How does an antibody hold on to a surface rich in carboxylates? Acidic side chains are costly to pull out of water unless they gain a positive charge or a hydrogen bond in return, and the nonpolar patches between them need covering too. That is the problem posed by this site on a YCII-related domain-containing protein from Microbacteriaceae, where helices, strands and loops meet.

The target sequence: MKFMLTIYGNSEAWDALTAADIDERDRVHKAVHDELRASGELLASGELDNDVAKVVRTERGTVSVSDGPFTEAKEMVGGYYLVDCTSLDRAVEIAGRFTEAEYAPIEVRGLV

The starting antibody Fv: VH: EVQLVQSGAEVKKPGESLKISCKASGYKYTKLAMGWVRQMPGKGLEWMGIIYLSSAYTRYSPSFQGQVTISADKSISTAYLQWSSLKASDTAMYYCARTKVFFRKEQYWGQGTLVTVSS VL: DIQMTQSPSSLSASVGDRVTITCQASQDIYYFLNWYQQKPGKAPKLLIYDISILQTGVPSRFSGSGSGTDFTLTISSLQPEDIATYYCQQYSWYAPGTFGQGTKVEIK

Co-folded model of the target and the binder:
């Protein structure tokens, strides 16, 4: 079963991270990558650039484009994992390992 | 658009100190990690180290640990590369590059700072 | 430390030729492999990331492939503006990764 794990963040939380916090975050991401690669569960992962984003809408056949991201909340998408694992419970377990969950949500969504 | 602008070329003598800069602009949401890369004349690219501008956290390549100092001034979005005592072998082009938070790829590069150290 | 070895160190080809550059890692680096282009007198530019994903604005004649320890950059039809040195780079979450020694591409 395939799931998308969406890692959120915000400027305030990111500014508050210490050198030790960054080291631990990086260590955990490496550990999760190594484990999921070894198990065959890792399909893809990436970091999103919120400074290279556009919002596109169409009204009565007219396309409009504005600068993104499409967020007016304090949380915005920072990164993602795409996993192929046995269950939703497994995907949630993986998501719960990331230190980002301590200060911003990680959303788990099933793919069809 | 993110842009990285480096300080101008330097001509120095062995034993002199030097501090070069890399200023970032054009970002709103992405937090910067700034990497430094050396390219000796006619040679390839060598990763030197990284700094997170928000925390001043630094890491060095083992080859450069203790050889240079990487620092930052968050208030002006600027990273620095610094030598206390230059050697002729420090003659090189020095690039700064923006590193993404999760996956450490250099998407944006400064124009380079040529450092020439000669007697 | 992960060593990155590129082949060839230089090559010369005609406009329209297919060009292939290889990169070998000293250990399995999964998909953590980028390619950079450095034109003469210019800063390096990210070309391809994560083995095969083209950076925005990169022409479709560039492609990347490979897995594990063996990776390939391909230019399907060499153009004059592709004169450059190309570098592979492995990366890690723990530290920015190492570069290959570079492959210089010239036009005959």
């Amino acid at each position: 079963m395939k799931f998308m794990l969406t890692i959120y963040g915000n400027s305030e939380a990111w500014d508050a991270l210490t050198a030790a916090d960054i080291d631990e975050r990086d260590r955990v991401h490496k550990a999760v990558h190594d484990e999921l690669r070894a198990s065959g569960e890792l399909l893809a992962s990436g970091e999103l650039d919120n400074d290279v984003a556009k919002v596109v809408r169409t009204e009565r056949g007219t396309v409009s484009v504005s600068d993104g991201p499409f967020t007016e909340a304090k949380e915005m998408v920072g990164g993602y994992y795409l996993v192929d694992c046995t269950s939703l419970d497994r995907a949630v377990e993986i998501a719960g390992r990331f230190t980002e969950a301590e200060y911003a949500p990680i959303e788990v969504r099933g793919l069809v | 658009e993110v842009q990285l602008v480096q300080s101008g070329a330097e001509v120095k003598k062995p034993g002199e100190s030097l501090k070069i800069s890399c200023k970032a602009s054009g970002y709103k949401y992405t937090k910067l990690a700034m990497g430094w890369v050396r390219q000796m004349p006619g040679k390839g690219l060598e990763w030197m180290g990284i700094i997170y501008l928000s925390s001043a956290y630094t890491r060095y390549s083992p080859s450069f640990q203790g050889q240079v100092t990487i620092s930052a001034d968050k208030s002006i979005s600027t990273a620095y590369l610094q030598w206390s005592s230059l050697k002729a072998s420090d003659t090189a082009m020095y690039y700064c590059a923006r590193t993404k938070v999760f996956f450490r790829k250099e998407q944006y590069w400064g124009q380079g700072t040529l450092v020439t150290v000669s007697s | 430390d992960i060593q990155m070895t590129q082949s060839p160190s230089s090559l010369s080809a005609s406009v329209g030729d297919r060009v292939t550059i290889t990169c070998q890692a000293s250990q399995d680096i999964y998909y953590f492999l980028n390619w950079y282009q450095q034109k003469p007198g210019k800063a390096p530019k990210l070309l391809i990331y994560d083995i095969s994903i083209l950076q925005t604005g990169v022409p479709s004649r560039f492609s990347g492939s490979g897995s594990g320890t063996d990776f390939t950059l391909t230019i399907s039809s060499l153009q004059p503006e592709d004169i450059a040195t190309y570098y592979c780079q492995q990366y890690s979450w723990y530290a920015p990764g190492t570069f290959g020694q570079g492959t210089k591409v010239e036009i005959k």

Every structure and binding change here is computed, and none is measured in the lab. Numbering runs sequentially along each chain. Antibody residues are labeled heavy or light, and all others belong to the target. Each variant is built on the parent, the best design so far, and compared with it.

The heavy F103S variant is predicted to engage the target less strongly than the parent. The phenylalanine, in CDR-H3, lies across the target strand at S45, G46 and E47. Glycine leaves room for a flat ring to approach the backbone, and serine is probably too small to cover that surface. The variant has no reliable modeled pose, so its own contacts are unknown.

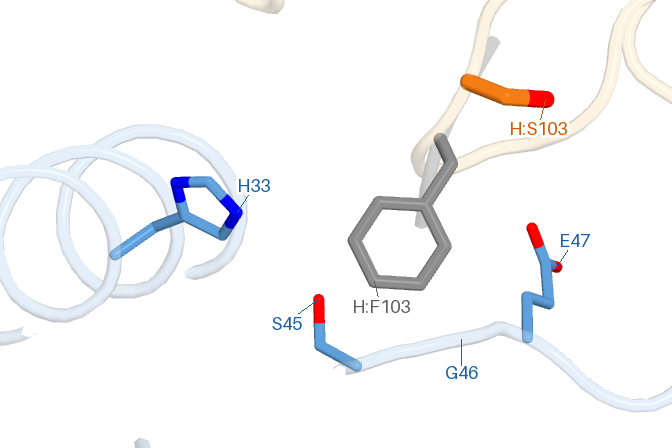
Heavy F103S beside target S45, G46 and E47, with the old side chain gray, the new one orange and target residues blue. The close-ups each come from a single predicted structure, whose polar contacts are dashed; only those that persist from model to model count as bonds in the text.

One would expect heavy R59N to bind more weakly than the parent. This CDR-H2 arginine forms a salt bridge with D23 on a target helix. Asparagine is shorter and neutral, so it likely leaves that acid uncompensated, though the pose is too uncertain to tell.

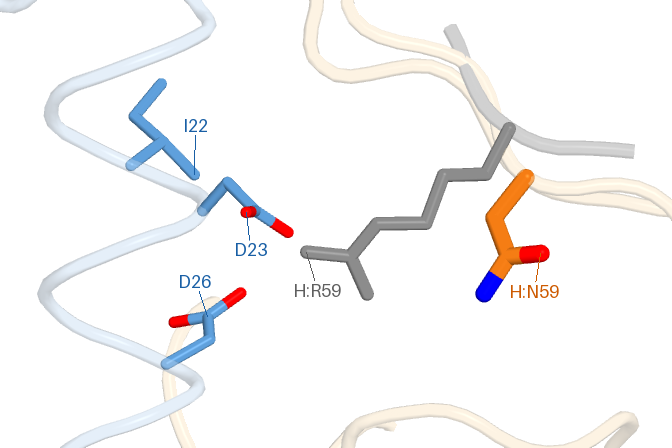
Heavy R59N near target I22, D23 and D26.

Heavy Y52L with light Y30I and Y94F is predicted to reduce affinity. In the parent, heavy Y52 rests on I22 and hydrogen-bonds to D26, light Y30 leans on R37, and light Y94 grazes R27. All three mutations remove a hydroxyl, and the one serving D26 is a plausible loss, but no dependable pose emerges to test that.

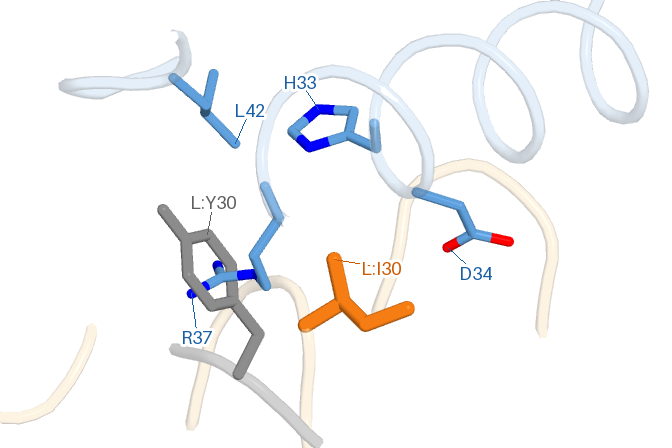
Light Y30I near target H33, R37 and L42.

Introducing heavy Y29F with light Y30S and F32Y lowers predicted affinity and leaves the pose unresolved. Heavy Y29, in CDR-H1, nestles against N50, D51, P69 and M76, with a backbone hydrogen bond to D51. The light residues, both in CDR-L1, meet R37 and H33 respectively. Any of the three mutations could be responsible.

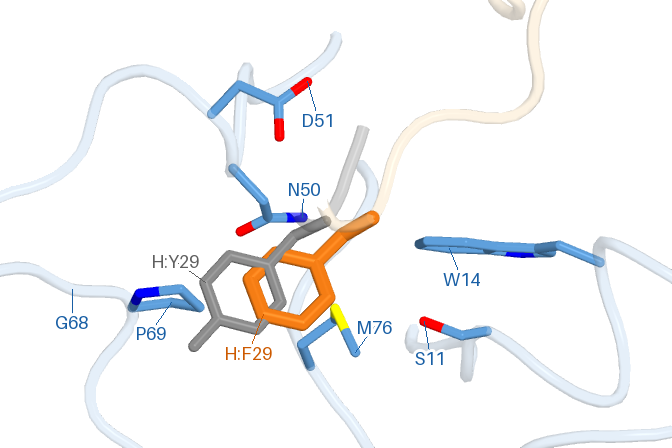
Heavy Y29F among target N50, D51, P69 and M76.

Modeling suggests that heavy Y29L with light D28A loosens binding. Light D28 has no steady contact in this parent, so suspicion falls on the loss of the heavy Y29 ring beside P69 and M76. Without a trustworthy pose, that remains a guess.

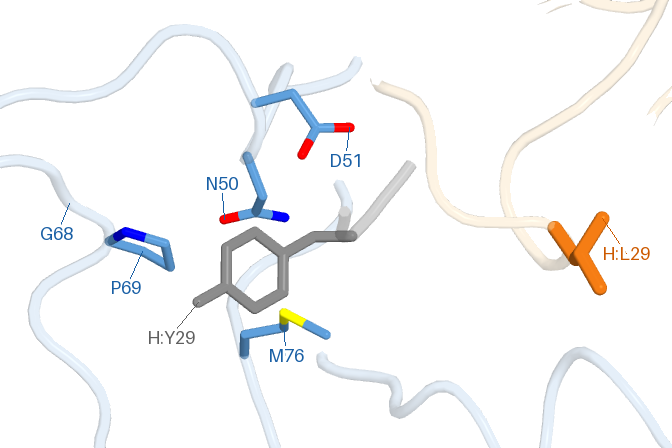
Heavy Y29L, laid onto the parent's pose, near target D51, P69 and M76.

The variant carrying heavy Y27H, heavy S55Y and light W93F is predicted to hold the target less firmly. The two heavy positions only skim the target, whereas light W93, in CDR-L3, spans D26, H29, K30 and H33 along a helix. A smaller ring may cover less of it, or the bulky heavy Y55 may crowd L17 and I22. The model cannot place the variant convincingly.

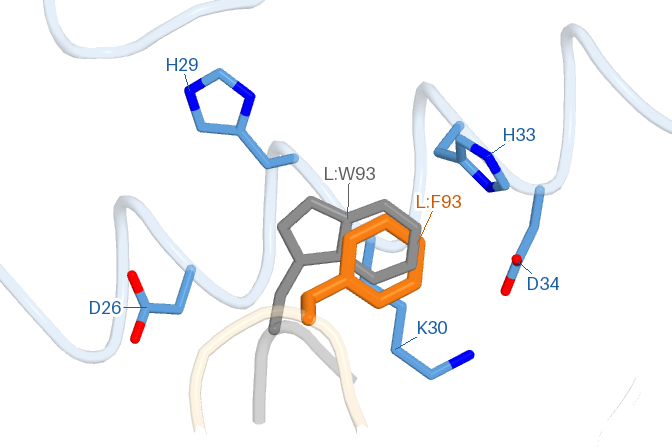
Light W93F against target D26, H29, K30 and H33.

With heavy Y29W, heavy F103Y and light Y31L, one would expect weaker binding. These alter aromatic contacts on separate patches: around D51, along the S45 to E47 strand, and at H33 and L42. Two rings grow and one disappears, and the uncertain pose does not reveal which matters.

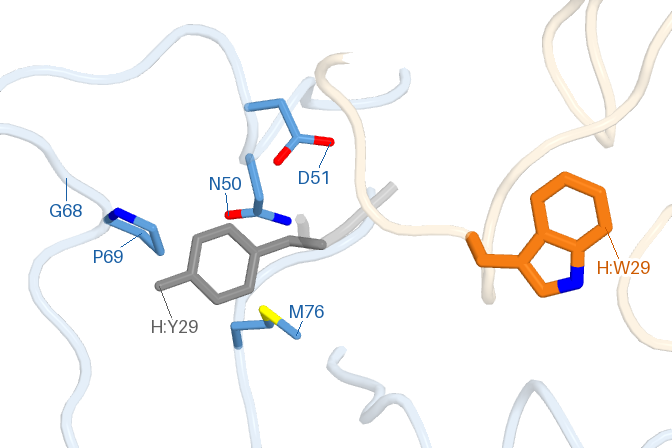
Heavy Y29W, laid onto the parent's pose, near target D51, P69 and M76.

Heavy Y29K with light Y94Q comes out as affinity-reducing in the prediction, again without a settled pose. Lysine might seem a natural partner for D51, but it gives up the ring that meets P69 and M76. Light Y94 has only its faint touch on R27 to lose.

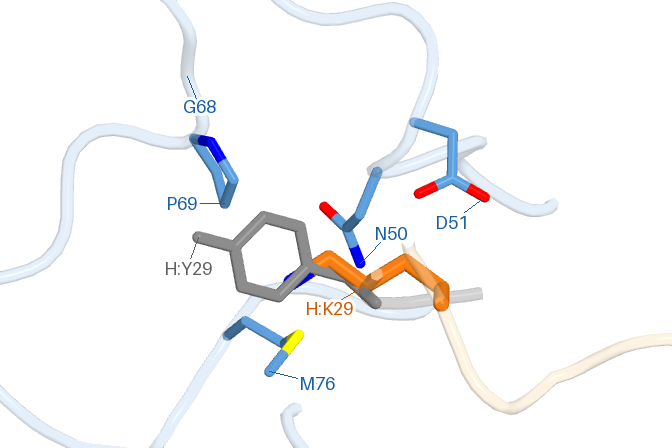
Heavy Y29K near target D51, P69 and M76.

Introducing light Y30S raises predicted affinity, and this variant becomes the parent. Serine keeps the contact with R37 and adds a hydrogen bond to H33, while heavy F103 gains a backbone hydrogen bond to E47. A small polar side chain may let the antibody seat more closely. The earlier setback involving light Y30S therefore probably came from its companion mutations or from the combination.

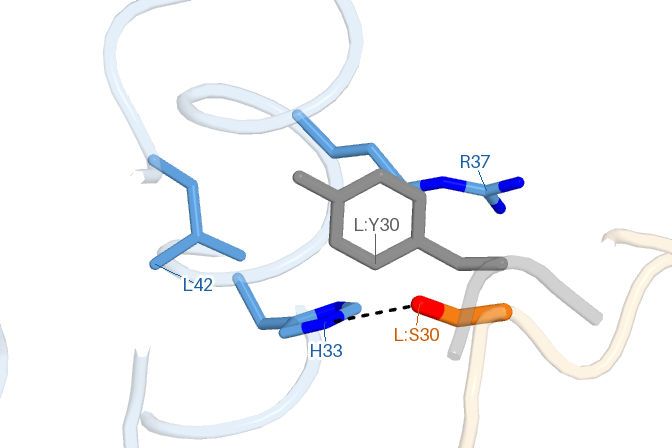
Light Y30S beside target H33, R37 and L42.

For heavy Y29T with Y57W, modeling suggests much looser binding and offers no credible pose. Heavy Y57, in CDR-H2, covers A19, I22 and D23 and hydrogen-bonds to D23. Tryptophan lacks the hydroxyl suited to that acid, while threonine strips the ring from heavy position 29. Either could be costly.

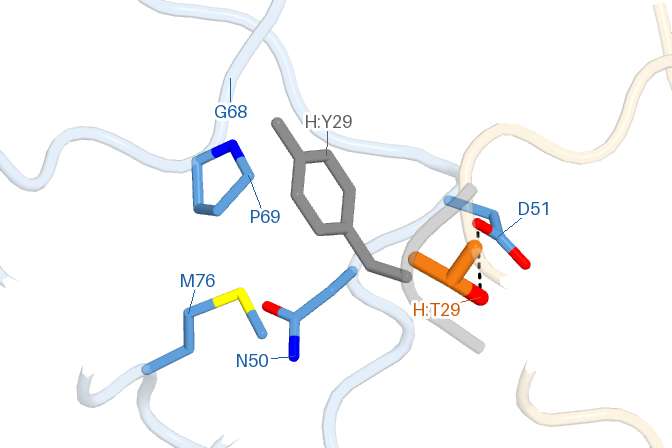
Heavy Y29T near target D51, P69 and M76.

The variant with heavy Y29F, light Y31H and light F32M is predicted to engage far less strongly. In this parent, light Y31 hydrogen-bonds to S45 and joins light F32 against H33. Histidine may not reach S45, and methionine offers H33 no aromatic face, although the new contacts cannot be read with confidence.

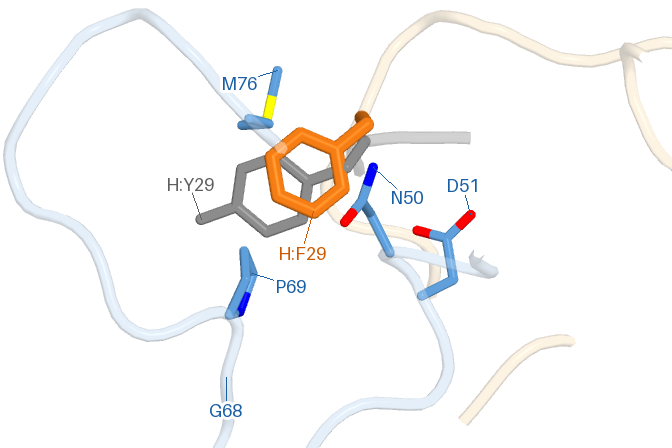
Heavy Y29F in this variant, near target D51, P69 and M76.

One would expect heavy Y27W with light D28T to bind far more weakly. Heavy Y27 only brushes D51, but light D28 now forms a salt bridge with R37, which threonine cannot make. The missing charge or the added bulk of tryptophan could explain the poorly defined complex.

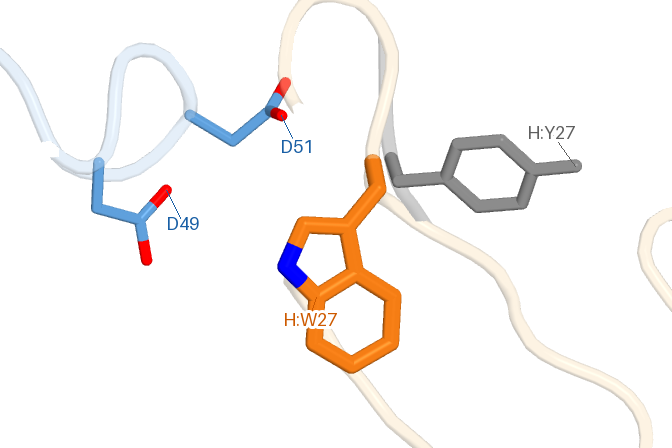
Heavy Y27W near target D49 and D51.

Heavy K31S, heavy S54N and light Y94T together are predicted to enhance affinity, and all pass into the new parent. Heavy S31 still touches W14 but gives up lysine's contact with S11 and salt bridge to D15. Heavy N54 adds a hydrogen bond to D15, perhaps compensating. Light T94 keeps K30 and trades R27 for D26. The gain belongs to the set.

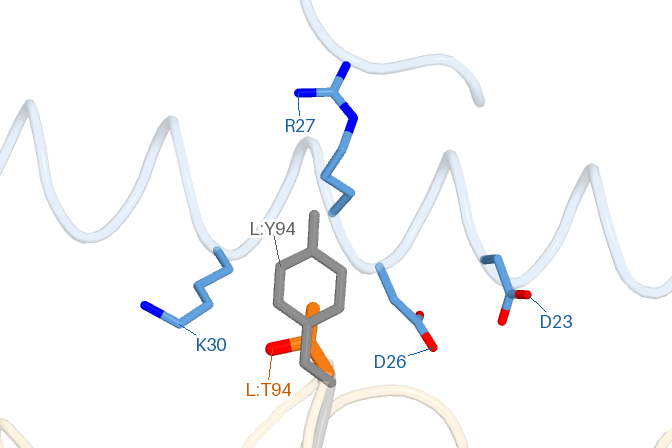
Light Y94T near target D26, R27 and K30.

Introducing heavy L32Y, S55A and F102L raises predicted affinity, and the parent takes all three. Heavy Y32 lightly reaches D49, N50 and D51, and heavy A55 settles against T18. Heavy L102 keeps R25 and E47 while exchanging E100 for H29.

Elsewhere, heavy K28 gains a salt bridge to D15, heavy N54 bonds to the W14 backbone, and heavy F103 reaches Y81. Heavy Y29 lets go of N50 and D51, so those contacts appear dispensable here. The benefit may come from this broader resettling.

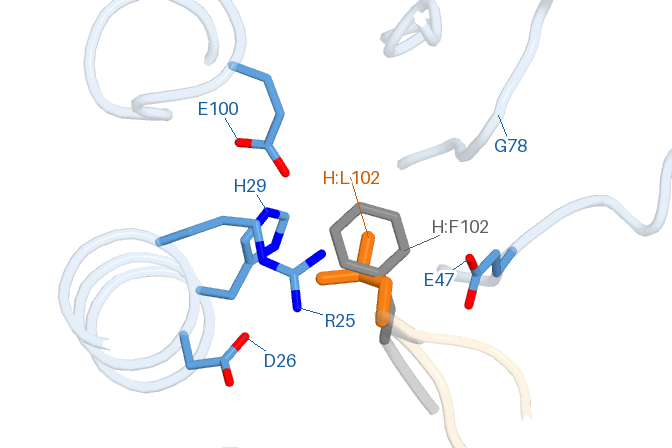
Heavy F102L near target R25, H29, E47 and E100.

The modeled complex suggests that heavy A56L with K100R tightens binding, and both are carried forward. Heavy position 56 makes no steady contact before or after, which points toward the arginine without isolating it. Lysine touched E47 and hydrogen-bonded to the L48 backbone, whereas arginine's broad guanidinium forms salt bridges with both E47 and D49. That seemingly outweighs the backbone bonds to E47 lost by heavy V101 and L102.

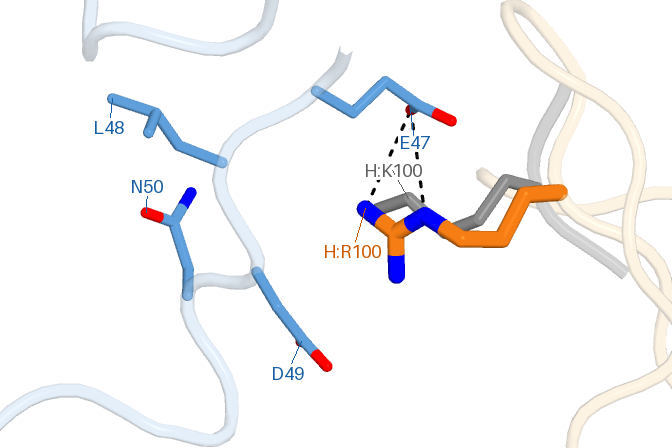
Heavy K100R beside target E47, L48 and D49.

The variant with heavy V101W, light D28Q and light W93D is predicted to engage far less strongly. Heavy W101 touches W14, R25 and D26 but loses valine's backbone bond to R25. Light Q28 drops the R37 salt bridge, and light D93 merely grazes K30 where tryptophan covered the helix. The pose shifts: heavy Y32 gains a hydrogen bond to D49, but heavy R100 loses its bridge there, and heavy Y52 and N54 slip off W14 and D15. No single mutation can be blamed.

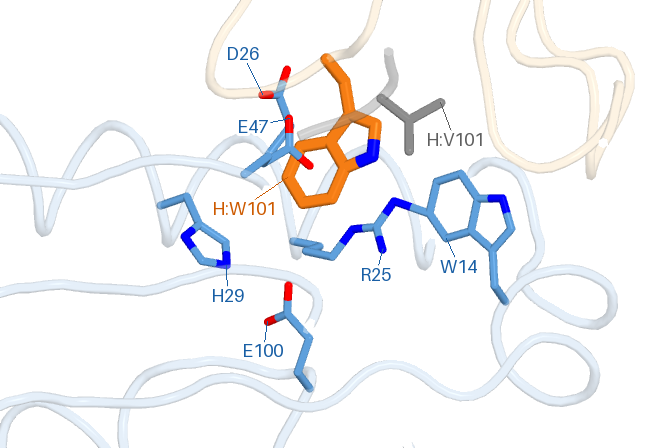
Heavy V101W near target W14, R25 and D26.

The best design overall carries heavy K31S, L32Y, S54N, S55A, A56L, K100R and F102L with light Y30S and Y94T. It is predicted to bind far better than the start, with a confidently modeled interface.

Its sequence: VH: EVQLVQSGAEVKKPGESLKISCKASGYKYTSYAMGWVRQMPGKGLEWMGIIYLNALYTRYSPSFQGQVTISADKSISTAYLQWSSLKASDTAMYYCARTRVLFRKEQYWGQGTLVTVSS VL: DIQMTQSPSSLSASVGDRVTITCQASQDISYFLNWYQQKPGKAPKLLIYDISILQTGVPSRFSGSGSGTDFTLTISSLQPEDIATYYCQQYSWTAPGTFGQGTKVEIK

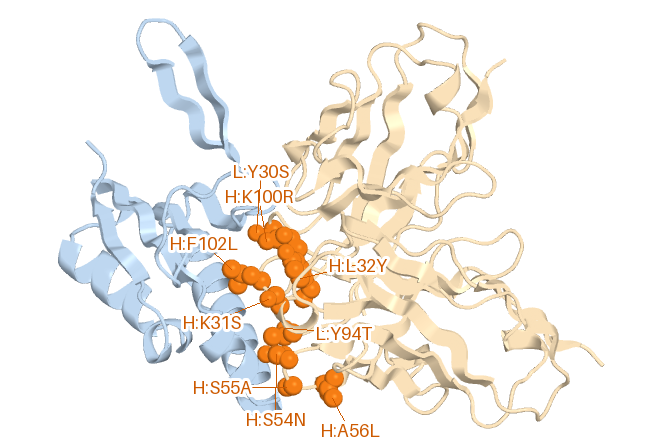
The final complex, with the target pale blue, the antibody pale orange and side chains that differ from the start as orange spheres.

The predictions favor a binder that answers this target's acids with positive charge: heavy K28 at D15, heavy R59 at D23 and D26, heavy R98 at D51, and heavy R100 at E47 and D49. Heavy Y52 and Y57 pair hydroxyls for D26 and D23 with rings over I22, and heavy N54 offers an amide beside W14 and D15. The basic R37 takes an acid, light D28.

They also favor aromatic cover, with heavy F103 over the strand at G46 and light Y31, F32 and W93 around H33. Compact side chains do well at light 30, where serine bonds to H33, and heavy V101 and L102 fit the favored pose. Avoid shrinking heavy F103 or neutralizing heavy R59, each unfavorable on its own. Be wary, too, of replacing light W93, light D28 or heavy Y29, though that evidence comes only from combined mutations, and heavy Y29 is no longer a main contact in the best design.